# Side-chain chemistry at a minibinder interface with a SWIM zinc finger protein

A surface that mixes positive charge, exposed backbone and nonpolar patches poses a problem of placement: a binder must bring acids, hydrogen-bonding groups and hydrocarbon close together, each opposite a suitable partner. The site examined here, on a SWIM zinc finger family protein, was such a surface, and the binder was a helical miniprotein of 74 residues. Structures and binding changes alike were computed, not measured.

Target sequence: MMQFRLTEASIRNRVGEQSFKRGKRYFQQDAIMSPWIQGNMLKAKCWGSMPQPYHVWVQLGVNDIDSGECSCPVGDGGYCKHVAALLLMWLHKPDSFQEVEPLD

Starting binder sequence: NSPEERARRLYLLLYNNLEYLKKKYRIKTKDEMYYVIDDIIMDEGAHLKLMRRIFNEHRKEFEAKMKSVGVKGF

Structure prediction before any mutation:
Amino acid sequence: MMQFRLTEASIRNRVGEQSFKRGKRYFQQDAIMSPWIQGNMLKAKCWGSMPQPYHVWVQLGVNDIDSGECSCPVGDGGYCKHVAALLLMWLHKPDSFQEVEPLD
Amino acid sequence: NSPEERARRLYLLLYNNLEYLKKKYRIKTKDEMYYVIDDIIMDEGAHLKLMRRIFNEHRKEFEAKMKSVGVKGF
């Protein structure tokens, strides 16, 4: 199995310093909920101050992060703090992700 | 100061400065306002779960204040 090696540096390079610092606080405060993985697709909810959670997903590639997205106002492309938080969750707590088998 | 006292103080600061935030960040909608508020919460290192609890306790009042200063999307 080809293993993409996610690091804090690769997350920081993707989202930028400010989003990385903010995403780390979301991760440290357990704002990522119900994380799951299907193949190389990561998905979760991320709670902020508003009544509904953000929905966040990331497609991991062979050597890098392929794509991402979040329902937040700046979530297109997956460069927001919520994507950073999801990636940090995968890096530091991969056992918290529920595995879902892809059908095809 | 306890984490709860800091959270309530931050809540009041946000509540009392919504018009300023709207103007400074050119906020038009409720979702944009909450996004900016969340950045402030994270930058201040406030306890997110406590902040969420306080917002939930005062949600109706907070959103009424947002409406009163011209925030849309309700």

The target presented a helical face bearing R22, R25, Y26 and Q29, a loop running from W47 to P51, and a patch around Y54, P73 and K81. The binder met these with its second and third helices and the loop joining them. All mutations were in the binder, and each mutant was compared with its parent, the best design up to that point.

## The target's S49 loop and its neighbours

Grafting D38E onto the starting design was predicted to loosen its grip on the target greatly. The binder's D38, on helix 2, had rested against the target's G48 and S49 and hydrogen-bonded to S49, including its backbone. With glutamate there, no reliable bound arrangement emerged. Since the charge was unchanged, the extra methylene probably carried the carboxylate past the position these hydrogen bonds required. D38 was retained.

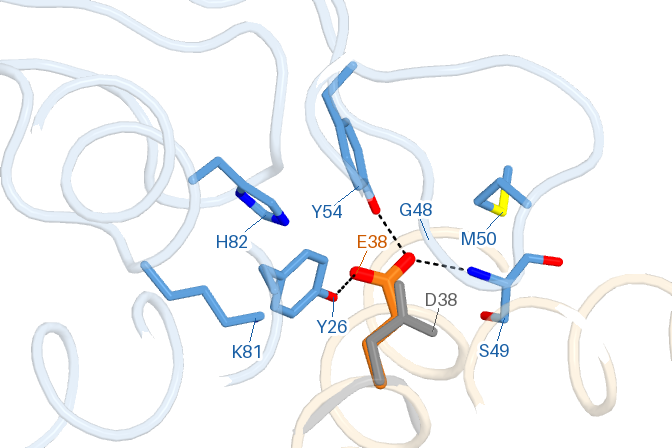
D38E near the target's Y26, G48 and S49, with the old side chain gray, the new one orange and target residues blue. Each close-up shows one of several predicted models, with close polar atoms joined by dashes; the description keeps to bonds found in a majority of the models.

For Y34L, L48A and F55Y together, the computed verdict was strongly unfavorable. In the parent, the binder's Y34 (helix 2) lay across the target's S49, M50 and P51. On helix 3, L48 touched the target's Y26, Q29 and G48, and F55 touched S49. The mutant could not be placed on the target with confidence. Shrinking Y34 and L48 may have removed needed packing, but no single mutation could be blamed, and none was kept.

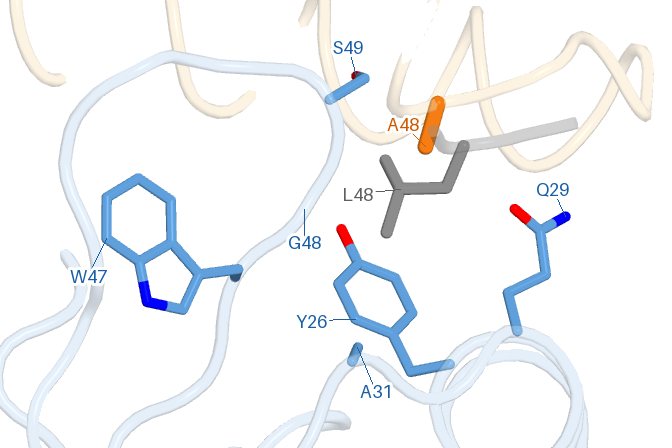
L48A, shown with the target's Y26, Q29, W47 and G48.

Once H47K was made, the binder was expected to grip the target more tightly than its parent did. Position 47, in the binder's connecting loop, only grazed the target's Q29 as either histidine or lysine, and the binder's M42 lost its contact with the target's R22. The contacts therefore did not explain the gain, although a flexible, charged residue may have suited this loop better. This mutant became the parent.

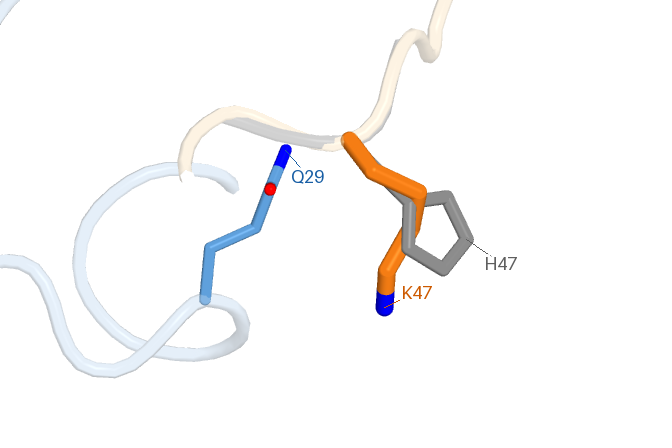
H47K beside the target's Q29.

## The faces of helices 2 and 3

Relative to the parent, Y35I seemed in the prediction to leave complex formation essentially unaffected. The binder's tyrosine, on helix 2, had spread over the target's C72, P73, V74, K81 and H82, whereas isoleucine reached only Y54 and P73. The broad aromatic contact was apparently dispensable, a reminder that the extent of a contact need not reflect its contribution. The parent was unchanged.

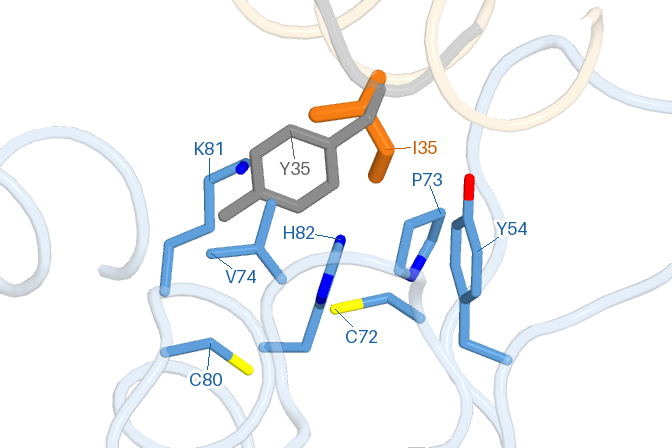
Y35I among the target's Y54, P73, V74, K81 and H82.

Y34I left the binder's modelled hold on the target much looser. Where tyrosine had covered the target's S49, M50 and P51, isoleucine touched M50 alone. The binder's R52 also moved toward S49, giving up the target's W47 and G48 and a hydrogen bond to the M50 backbone, while the binder's F55 picked up M50. A flat ring can lie along a loop, which a short, branched side chain probably could not do here. Y34 stayed.

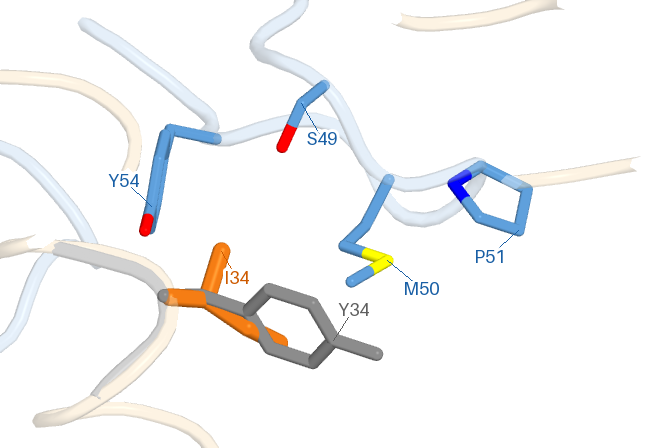
Y34I against the target's S49, M50 and P51.

F55M improved predicted binding. Both phenylalanine and methionine leaned on the target's S49, so the visible changes lay elsewhere. The binder's E32, L48 and R52 gained contact with the target's P73, Y26 and S49, respectively. Meanwhile the binder's Y34 lost S49, and R52 lost G48 and its hydrogen bond to the M50 backbone. A slimmer, more flexible side chain may have let helix 3 settle more comfortably against the loop. F55M joined H47K in the parent.

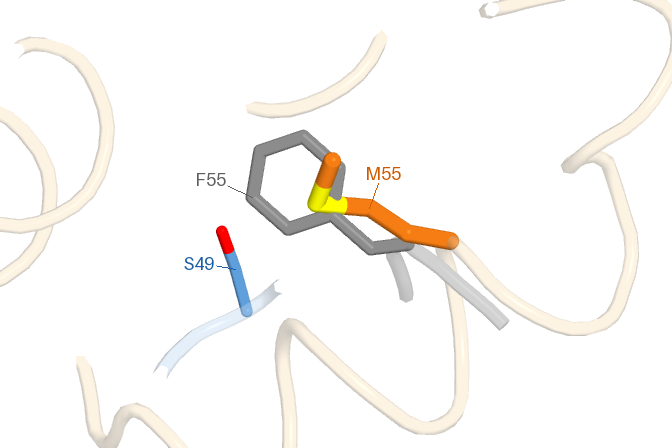
F55M next to the target's S49.

Introducing D38Q into this parent was predicted to loosen its grip severely. The aspartate's packing on the target's G48 and S49, and its hydrogen bonds to S49, gave way to a complex with no dependable geometry. Glutamine can form hydrogen bonds, but it shares glutamate's extra length. The similar results for the charged and neutral replacements suggested that this position needed the short reach of aspartate, which was kept.

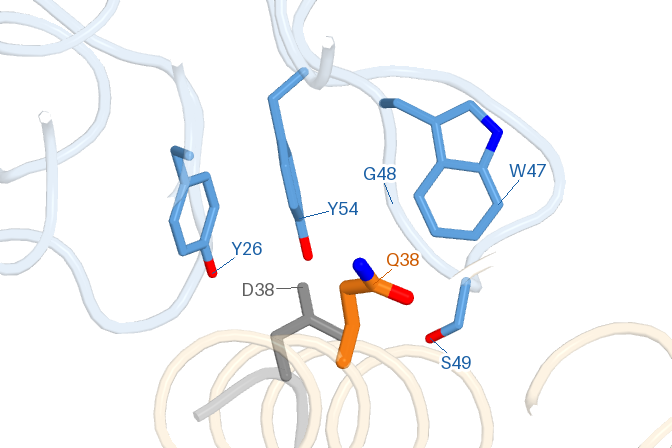
D38Q with the target's Y26, W47, G48 and S49.

## The P73–K81 patch, the helical face and binder helix 1

For E5Q, E32D and Y35D combined, the computed verdict was neutral. Position 5, on binder helix 1, made no lasting target contact with either residue. On helix 2, shortening E32 to aspartate largely withdrew it from the target's P73, and D35 replaced the tyrosine's broad packing with a salt bridge to the target's K81. The binder's D38 gained a hydrogen bond to the target's Y26, and its M42 reached Q29. The polar gains may have offset the lost packing. The set was not carried forward.

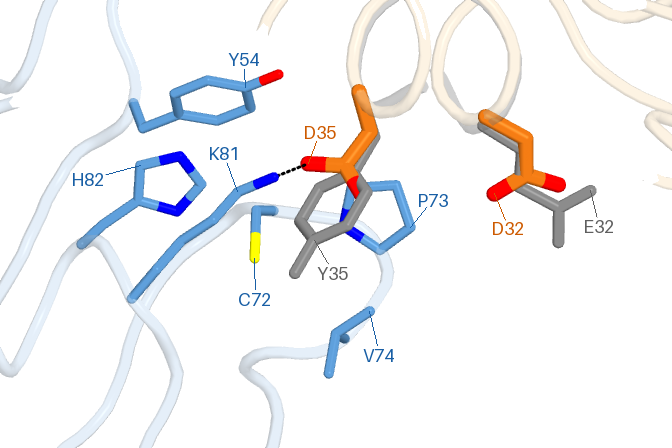
Y35D and E32D near the target's P73, V74, K81 and H82.

With E32R, M42F and R52I in place, the binder was expected to grip far more loosely than the parent, and no trustworthy pose was obtained. The binder's E32 had touched the target's P73, M42 had fitted against R25 and Y26, and R52 had lain along W47 and S49. A charge reversal near a basic surface, a rigid ring in place of methionine and the loss of arginine's reach were all plausible liabilities, but their effects could not be separated. All were discarded.

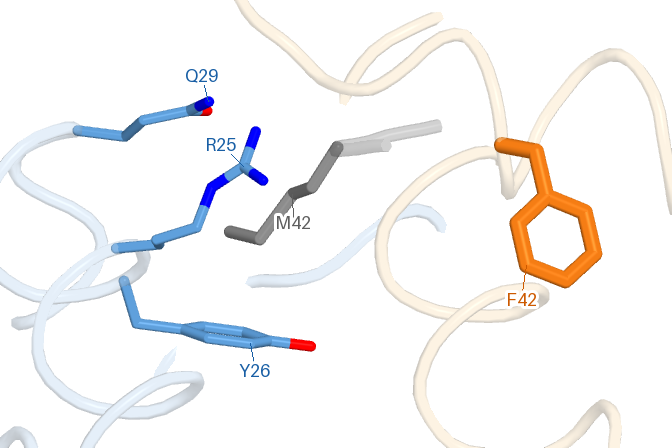
M42F, with the mutant laid onto the parent's pose, beside the target's R25, Y26 and Q29.

Compared with the parent, R6Q appeared in the prediction to disfavor complex formation. Neither arginine nor glutamine at this helix 1 position engaged the target steadily, and the only contact change was that the binder's M42 reached the target's Q29. The interface offered no explanation for the decline, and the parent stood.

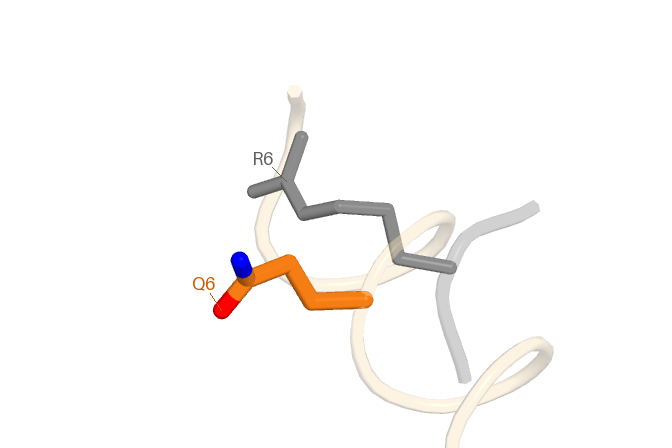
R6Q, with no target residue near enough to be drawn.

R6Q, E32D and Y35D together left the modelled hold tighter than the parent's. The binder's Q6 remained away from the target, D32 no longer held contact with the target's P73, and D35 exchanged aromatic packing for a salt bridge to K81. The binder's D31 and D38 gained hydrogen bonds to the target's Y54 and Y26, respectively, and its Y34 regained S49. In return, the binder's D39 lost its salt bridge to K81 and its packing on R22, and D43 lost its salt bridge to R22.

R6Q had been unfavorable alone, and the two aspartates had been neutral alongside E5Q, so the predicted gain belonged to the combination. A more negative binder might suit this basic site, though charge alone could not account for the earlier R6Q result. All three mutations entered the parent.

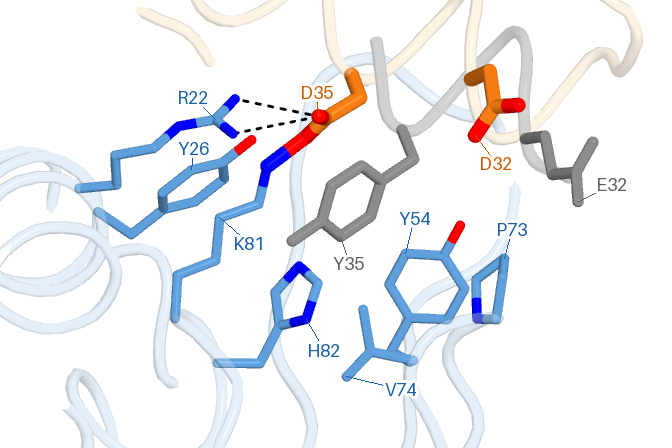
Y35D and E32D with the target's Y54, P73, K81 and H82.

## The start of helix 2 and the Q29 edge

D31E, D35Y and K47H together sharply weakened predicted binding. At the binder's position 31, glutamate packed against the target's M50, Y54 and P73 but lacked the aspartate's hydrogen bond to Y54. Y35 recovered its broad packing at the cost of its salt bridge to the target's K81, and H47 only brushed Q29, as lysine had. Salt bridges returned from the binder's D39 to K81 and from D43 to R22. However, the binder's D38 lost its packing on the target's Y26, and its M42 and A46 lost their contacts with Q29. The added packing evidently did not compensate, although the cause could not be assigned to one mutation. The parent was retained.

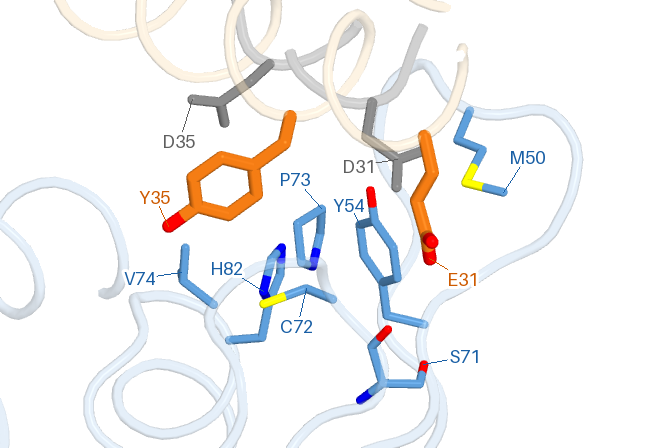
D35Y and D31E near the target's M50, Y54, P73 and H82.

Grafting K47R onto the parent left its predicted grip about the same. Arginine, like lysine, made only glancing contact with the target's Q29. The two long, positively charged residues seemed interchangeable in this binder loop, and lysine was kept.

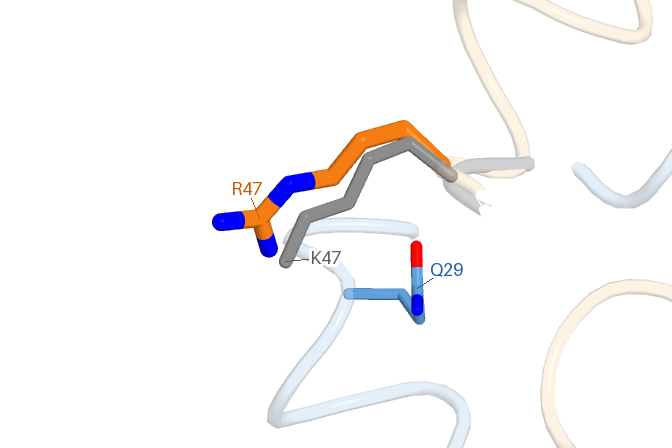
K47R beside the target's Q29.

For D31A, the computed verdict was unfavorable. Alanine still touched the target's P73 but could not make the aspartate's hydrogen bond to Y54, and the binder's Y34 lost contact with the target's S49. This single mutation suggested that the carboxylate helped to position this end of helix 2. D31 remained.

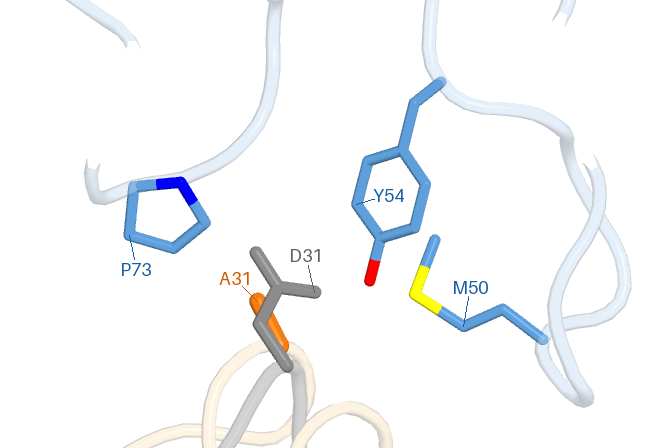
D31A with the target's M50, Y54 and P73.

After M42Y was introduced, the binder was expected to grip the target far more loosely, and its placement became uncertain. The binder's methionine had nestled among the target's R25, Y26 and Q29. An unbranched chain can bend to fit between such side chains, whereas a rigid ring probably could not. The earlier mutant containing M42F was consistent with this reading. M42 was kept.

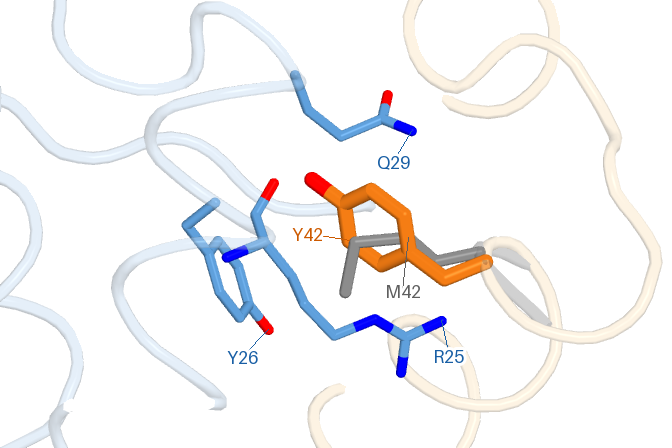
M42Y, with the mutant laid onto the parent's pose, beside the target's R25, Y26 and Q29.

Relative to the parent, K47S was predicted to disfavor complex formation strongly. Serine, like lysine, scarcely met the target's Q29, yet the binder shifted on the target. Its D31 lost both the hydrogen bond to the target's Y54 and the contact with P73, and its D38 lost packing on Y26, while its D43 regained a salt bridge to R22. Because lysine and arginine fared better than histidine or serine, length or positive charge may have influenced the loop and hence the docking angle. Direct contacts did not reveal how. K47 stayed.

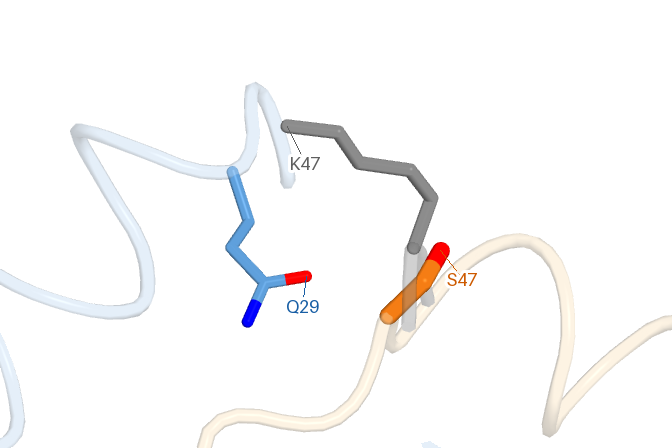
K47S beside the target's Q29.

Y34Q, D35N and L48A together left the modelled hold much looser, with no well-defined complex. The mutations removed the binder's ring over the target's S49 to P51, the charge that paired with K81, and the leucine side chain against Y26 and Q29. The loss of Y34 might have sufficed, given the Y34I result, but the individual contributions were unresolved. None was adopted.

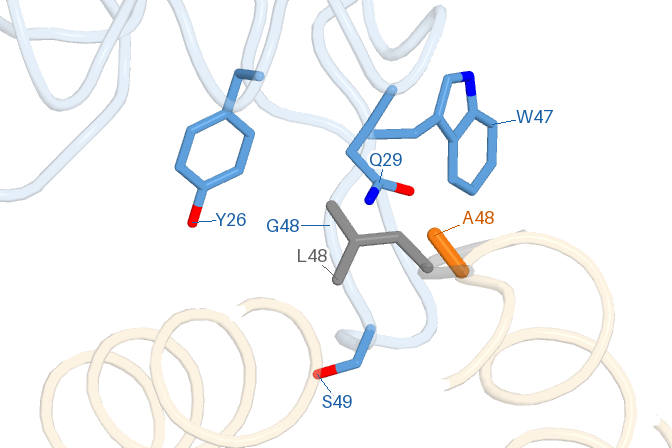
L48A, with the mutant laid onto the parent's pose, near the target's Y26, Q29 and G48.

## The interface as a whole

The best design carried R6Q, E32D, Y35D, H47K and F55M. It was predicted to bind far better than the starting design, and its interface was modelled with confidence.

Final binder sequence: NSPEEQARRLYLLLYNNLEYLKKKYRIKTKDDMYDVIDDIIMDEGAKLKLMRRIMNEHRKEFEAKMKSVGVKGF

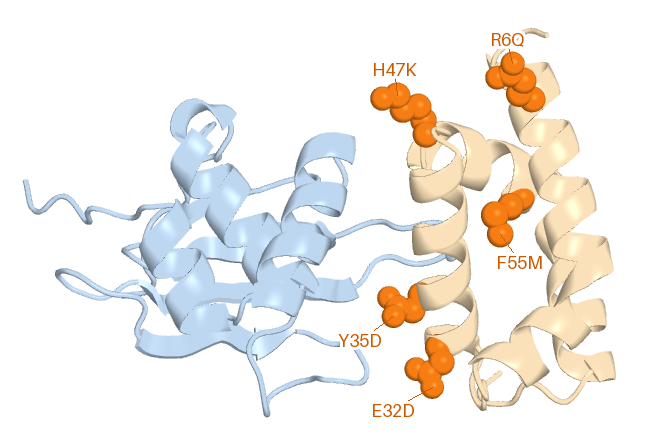
The final complex, with the target pale blue, the binder pale orange and the side chains that differ from the start as orange spheres.

The predictions favored a binder that fitted the target's S49 loop and neighbouring helix closely. The clearest preferences were for a short aspartate at binder position 38, hydrogen-bonded to the target's S49 and Y26, a tyrosine at 34 over S49 to P51, and a flexible methionine at 42 among R25, Y26 and Q29. Aspartate was also preferred at binder position 31, facing the target's Y54, as were methionine over phenylalanine at 55 and lysine or arginine at 47.

In the best design, the binder's D35, D39 and D43 paired with the target's K81, R22 and R25. Position 35 was tolerant, however, and its aspartate was favored only in combination with Q6 and D32. The binder's L48 lay against the target's Y26 and Q29, and its R52 and R59 hydrogen-bonded to the target's loop backbone, but their importance was not tested individually. The predictions argued against lengthening the side chain at 38, replacing the ring at 34, placing a ring at 42, trimming 31 to alanine, or using serine at 47.